Engineer: The target is the methyltransferase type 11 domain-containing protein from Biomphalaria glabrata.
Target sequence: MAKHYAEYRPGYPPDIFDTIMSYHNEVKSNSHDLAVDVCCGAGQSTLPLIKLFSQVVGVDVSEDQIQNLPKDVPNLTSFVGLAEDLSMIESGTVDLVTIATGLHWVNVEKCLQEVKRVLKPGGTFAAYTWTMDQFDDPKVVSIFKEYYSSRILIALEKY
Starting nanobody, numbered sequentially along the chain: EVQLAESGGGLVEPGGSLRLSCAASGRDFSVLTMGWGRQAPGKQRELVATINREGRIYYVDSVKGRFTISRDNAKNTVYLQMNSLKPEDTAVYYCNAFVRDSEGRYTFSWGQGTQVTVSS

A model of the two together, with the target as the first chain:
Amino acid sequence: MAKHYAEYRPGYPPDIFDTIMSYHNEVKSNSHDLAVDVCCGAGQSTLPLIKLFSQVVGVDVSEDQIQNLPKDVPNLTSFVGLAEDLSMIESGTVDLVTIATGLHWVNVEKCLQEVKRVLKPGGTFAAYTWTMDQFDDPKVVSIFKEYYSSRILIALEKY
Amino acid sequence: EVQLAESGGGLVEPGGSLRLSCAASGRDFSVLTMGWGRQAPGKQRELVATINREGRIYYVDSVKGRFTISRDNAKNTVYLQMNSLKPEDTAVYYCNAFVRDSEGRYTFSWGQGTQVTVSS
């Protein structure tokens, strides 16, 4: 397979958020009030959520990454913190928790306990991984779709 | 704890205007991020507009150019001026505040809502 060399930066493909929101919206009682992006980095997965939710909270352990988030987005709040400790968020108040690229760096059991704690009943957890995207090659597109669908289905949970 | 009270809803013809008000009490209004959401029948509540303590504003695309959010810190009030109203704007409109509770945790406070009906 020919390798399409491109520096894929700084955000995720737009259709991943369409997939997440289609899954989220399957439950009629789910709202678009509060989303929390865990391990948010410099906001590549966080900023698409500001168009969709009334408030977005970004959490990352790196102070440098948090400082690189846009400061003038009125519905974005950010914290330097651990994925395993979402104590700045009241229990049972979150509609959607996302983790884009970061599960391998955290204590997964503690992280999922906090995710479960903050999510509303029926709320959505979406975990997904940054992938190199070679849209021009049909074989790569097919692998990406299969991998993407499998990982999204496995990682999209209602709590 | 913040208490929110919406007013100004009503029945209006397409193309008309309404101004919603939301009075806030119980916390220092000047430091709150305030906003409006709406819920149409059979649909999920959605974002309309947000205004933070510095006066920076976000609108969803469906209302840009027609709706204006503003705040008056002296009156502890946030407003939504809705112009060029369309039948798809029919919804219960909710004021919100993103607040810290007494334990320092963030949550939303929502009002009871005010009905806006745009008859076709």

Analyst: Every structure and binding outcome here is a prediction, with no affinity measurement behind it.

Engineer: Does the Phe98→Tyr variant, in the binder's CDR3, enhance binding to the target?

Analyst: No, it sharply reduces predicted binding. Phe98 rests against the target's strand residues Leu34, Gln55, Val57 and Thr77, whereas with tyrosine no reliable complex emerges. The added hydroxyl may lack room or a hydrogen-bonding partner there. The starting design remains the current lead.

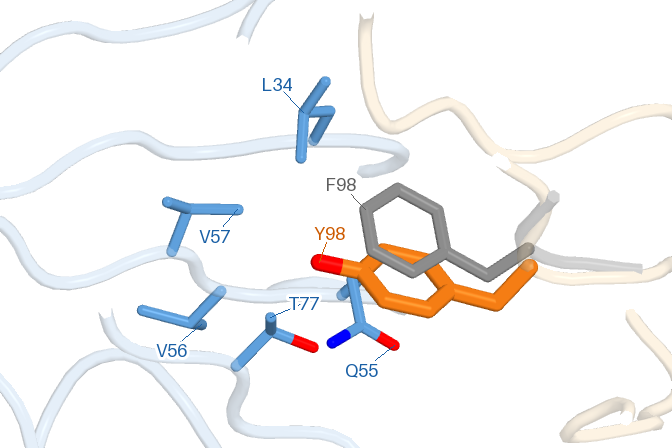
Phe98→Tyr overlaid on the earlier pose, with the old side chain gray, the new one orange, and target Leu34, Gln55, Val57 and Thr77 blue. These views use one predicted model apiece and draw its polar contacts as dashes; only those that persist from model to model count as bonds in the text.

Engineer: Gain, loss or no change from Thr50→Asp in CDR2?

Analyst: A predicted loss. Thr50 lies against the target's Pro74 and Asn75. With aspartate the binder sits differently, and the new residue only grazes target Phe79 and Val80. A charge probably suits the proline surface poorly, so threonine stays.

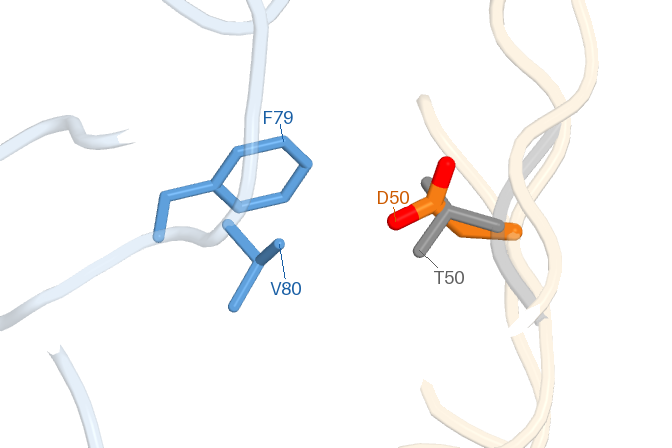
Thr50→Asp near target Phe79 and Val80, with the old binder overlaid on the new pose.

Engineer: Is the effect of Tyr106→Gly, in CDR3, positive, negative or null?

Analyst: Negative for predicted affinity. Tyr106 leans on the target's Phe79 and forms a backbone-to-backbone hydrogen bond with its Met88. Glycine hardly reaches either. Removing the ring presumably costs nonpolar contact and loosens the loop, so the current lead keeps tyrosine.

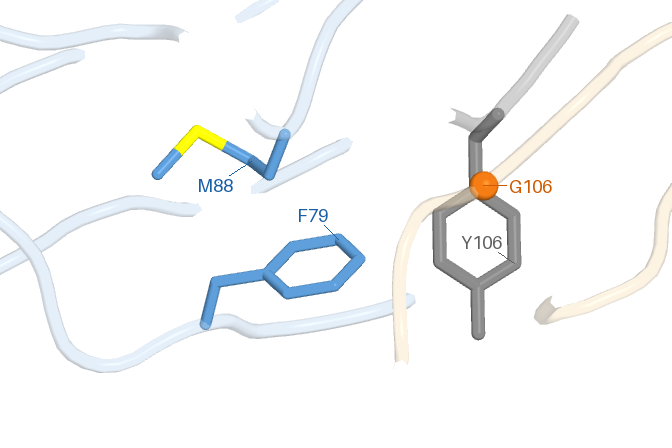
Tyr106→Gly beside target Phe79 and Met88.

Engineer: Does Arg56→Ile in CDR2 do anything to binding at all?

Analyst: Yes, it strengthens predicted binding. Arg56 touches the target's Asp72, but forms no salt bridge with it. Isoleucine keeps that contact and also meets target Pro74, whose nonpolar ring likely favors a compact hydrocarbon neighbor. This variant becomes the current lead.

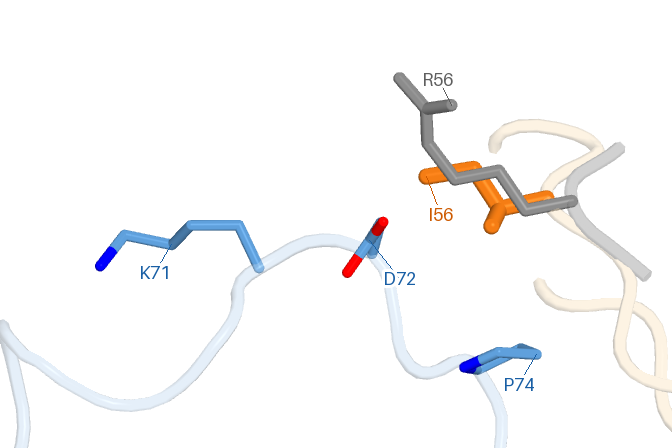
Arg56→Ile with target Lys71, Asp72 and Pro74.

Engineer: Does Asn96→Ile, at the base of CDR3, enhance binding?

Analyst: No, predicted binding falls steeply, and the model cannot settle on a placement for the binder. Asn96 only brushes the target's Ser54, so its contacts don't explain the result. It may help shape the loop, and it stays.

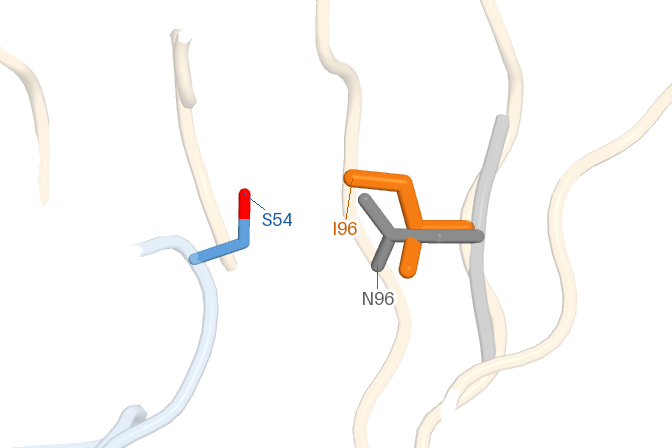
Asn96→Ile near target Ser54, with the variant overlaid on the earlier pose.

Engineer: Gain, loss or no change from Tyr106→Asn?

Analyst: A loss, as computed. Like the tyrosine in the current lead, asparagine touches target Phe79 and makes backbone hydrogen bonds with target Met88 and Glu90. It even adds a hydrogen bond to the Met88 backbone. That apparently cannot make up for trading a broad ring for a small polar group, and the mutation is dropped.

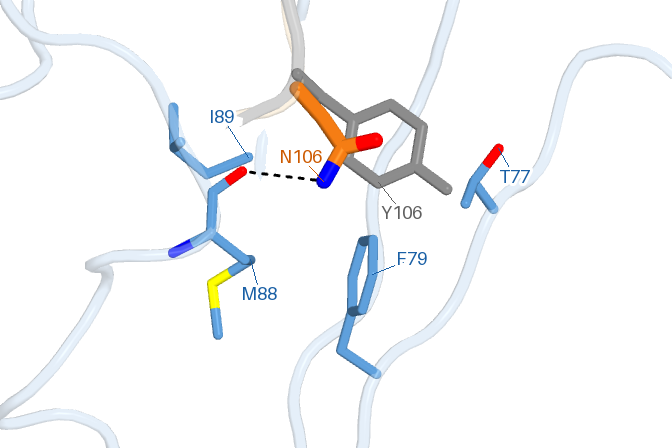
Tyr106→Asn among target Thr77, Phe79, Met88 and Ile89.

Engineer: Is the effect of Arg105→Lys, next door in CDR3, positive, negative or null?

Analyst: Positive, by the prediction. Arg105 only skims the target loop from Ser87 to Glu90. Lysine hydrogen-bonds to the backbone of Ser87 and lies against Met88 in that loop, perhaps because its smaller tip fits more closely. The binder's Tyr106 also gains contact with target Thr77, while its Thr107 loses touch with target Glu90. Lys105 joins Ile56 in the current lead.

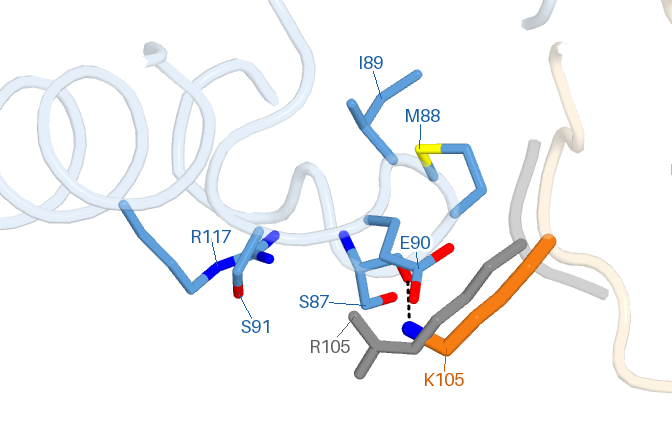
Arg105→Lys with target Ser87, Met88, Ile89, Glu90, Ser91 and Arg117.

Engineer: Does Tyr106→Pro do anything to binding?

Analyst: Yes, it greatly weakens predicted binding. Proline still meets target Phe79, but gives up the tyrosine's contacts with target Thr77 and Met88, including the backbone hydrogen bond. The binder's Lys105 also loses its bond to target Ser87, and new contacts elsewhere do not compensate. Proline has no backbone NH and restricts the chain's shape, which likely disrupts the pairing of the loops. Tyrosine stays.

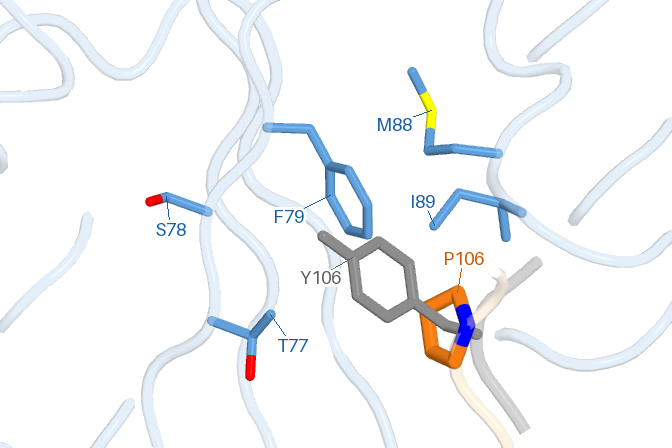
Tyr106→Pro with target Thr77, Ser78, Phe79, Met88 and Ile89.

Engineer: Does the Asn52→Val variant, in CDR2, enhance binding?

Analyst: No, it reduces predicted binding severely. Asn52 sits against the target's Pro74, and valine leaves no dependable binding arrangement. That contact alone doesn't account for so large a drop, though the amide may support CDR2's shape. The current lead keeps asparagine.

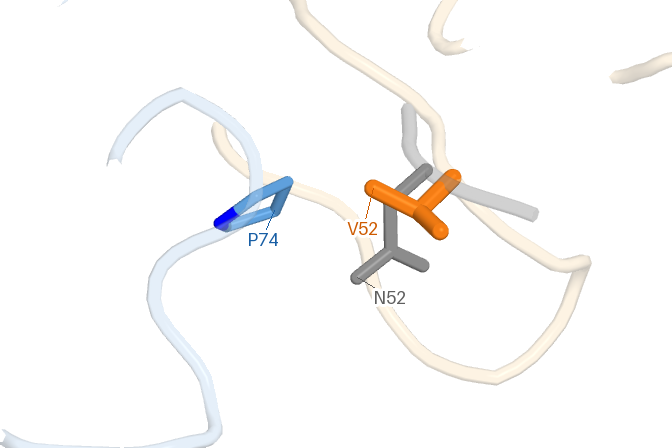
Asn52→Val beside target Pro74.

Engineer: Gain, loss or no change from Phe108→His in CDR3?

Analyst: A large predicted loss. Phe108 covers the target's Asp33, Leu34, Ser54 and Gln55, while the histidine variant yields no trustworthy complex. A smaller, more polar ring probably fills this spot less well, particularly against the leucine. Phenylalanine is retained.

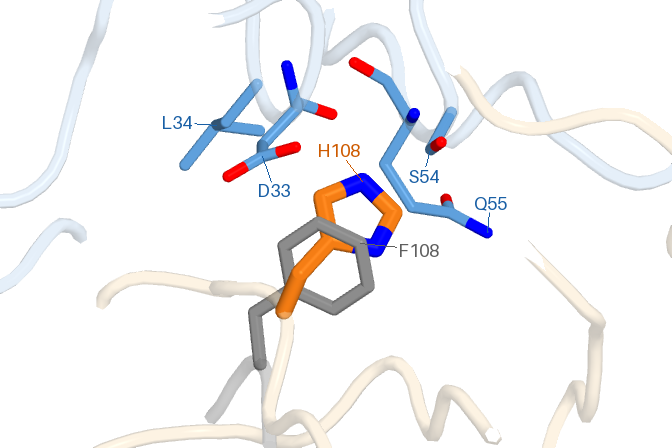
Phe108→His overlaid on the earlier pose, with target Asp33, Leu34, Ser54 and Gln55.

Engineer: Is the effect of Thr107→Arg, also in CDR3, positive, negative or null?

Analyst: Positive for computed affinity. Thr107 has no consistent contact with the target in the current lead, whereas arginine forms a salt bridge with target Glu90. Its reach and positive charge plausibly explain the gain. Elsewhere, the binder's Gln44 rearranges its hydrogen bonds and its Phe108 loses contact with target Ser54. Arg107 is carried forward with Ile56 and Lys105.

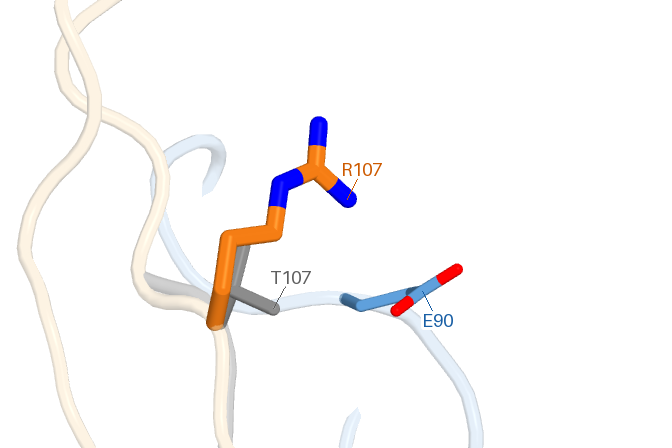
Thr107→Arg with target Glu90.

Engineer: Does Tyr106→Arg do anything to binding?

Analyst: Yes, it weakens predicted binding drastically, leaving the binder without a convincing placement. In the current lead, Tyr106 nestles among the target's Val57, Thr77, Phe79, Met88 and Ile89. Burying a charge in that largely nonpolar patch is probably costly, so the mutation is discarded.

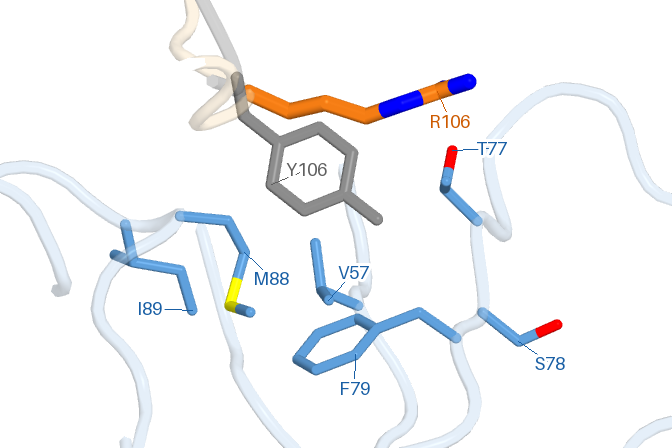
Tyr106→Arg overlaid on the earlier pose, with target Val57, Thr77, Phe79, Met88 and Ile89.

Engineer: Does the Tyr106→Leu variant enhance binding?

Analyst: No, predicted binding is essentially unaltered. Leucine keeps contact with target Val57 and Phe79 and the backbone bond to target Met88, though it covers less of the patch. The binder's Phe98 now reaches target Thr77, and its Arg100 meets target Phe79. Set beside glycine, asparagine, proline and arginine, this suggests the position needs hydrophobic bulk and an ordinary backbone more than an aromatic ring. The current lead is unchanged.

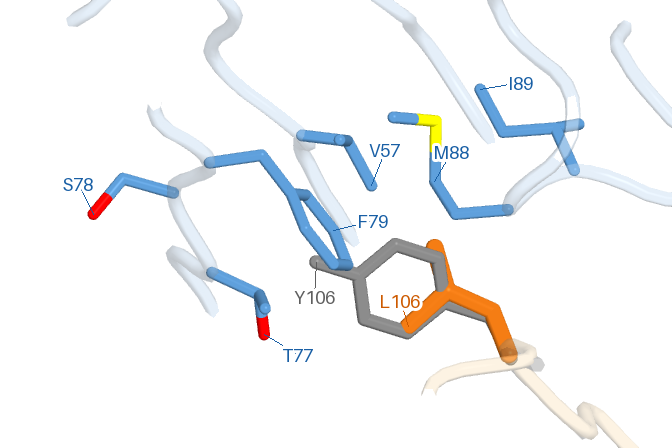
Tyr106→Leu among target Val57, Thr77, Phe79, Met88 and Ile89.

Engineer: Gain, loss or no change from Arg100→Phe in CDR3?

Analyst: A heavy predicted loss. Arg100 just grazes the target's Phe79, and phenylalanine makes fuller contact with it. However, the binder's Lys105 loses contact with target Met88 and its Phe108 with target Leu34, while its framework residues Gln44 and Trp110 gain hydrogen bonds. The ring may nudge CDR3 out of position, though these shifts hardly explain the size of the drop. Arginine stays.

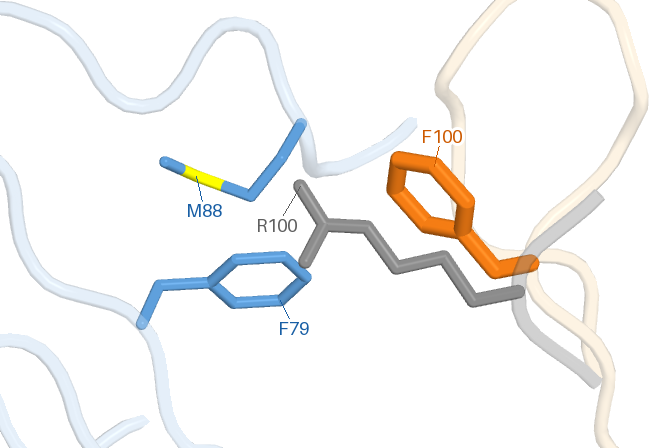
Arg100→Phe with target Phe79 and Met88.

Engineer: Is the effect of Tyr58→Leu, in CDR2, positive, negative or null?

Analyst: About null, in the prediction. Tyr58 touches the target's Lys51 and Pro74, and leucine keeps only the proline contact. Meanwhile the binder's Leu47 meets that lysine and its Asp61 forms a salt bridge with it, which may offset the loss. The current lead keeps tyrosine.

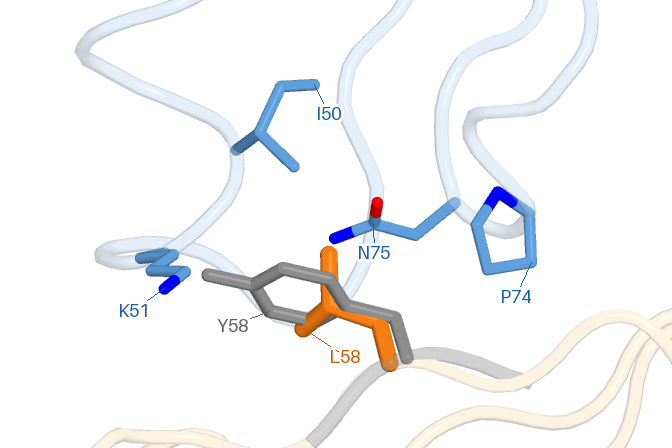
Tyr58→Leu with target Ile50, Lys51, Pro74 and Asn75.

Engineer: Which design comes out best overall?

Analyst: The one carrying Arg56→Ile + Arg105→Lys + Thr107→Arg. It is predicted to bind far better than the starting nanobody, with a confidently modelled interface.
Final sequence: EVQLAESGGGLVEPGGSLRLSCAASGRDFSVLTMGWGRQAPGKQRELVATINREGIIYYVDSVKGRFTISRDNAKNTVYLQMNSLKPEDTAVYYCNAFVRDSEGKYRFSWGQGTQVTVSS

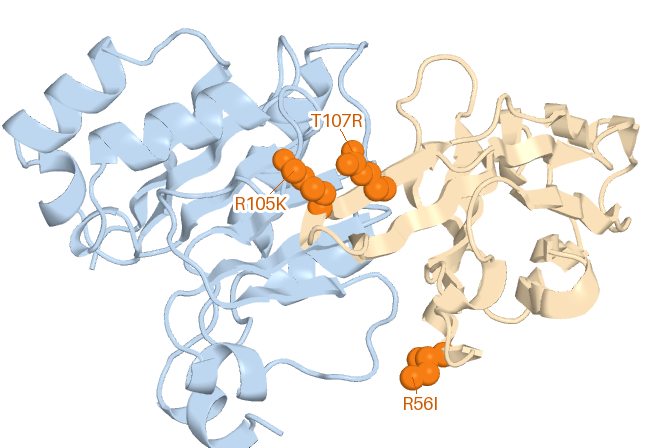
The whole final complex, with the target pale blue, the binder pale orange and the side chains that differ from the start as orange spheres.

Engineer: What does this target want from a binder?

Analyst: The predictions favor a CDR3 that lays hydrophobic side chains across the target's strands. That means phenylalanine at binder positions 98 and 108, near target Gln55 and Leu34, and tyrosine or leucine at 106, against target Val57 and Phe79 with its backbone bonded to Met88. On either side of 106, they favor lysine at 105 for the target's Ser87 backbone and arginine at 107 for its Glu90.

In CDR2, they favor uncharged residues around target Pro74: Thr50, Asn52, Ile56, and tyrosine or leucine at 58. The binder's framework also takes part, with Gln44 bonding to the backbone of target Asn25 and Val27, Arg45 pairing with target His32 and Asp33, and Leu47 and Trp110 resting near target Ser54, although no variant tests these positions.

The predictions disfavor more polar rings at binder positions 98 and 108, aspartate at 50, and glycine, proline, asparagine or arginine at 106. Hydrophobic replacements for the binder's Asn52, Asn96 and Arg100 also fare badly, so a residue with little target contact is not necessarily free to change.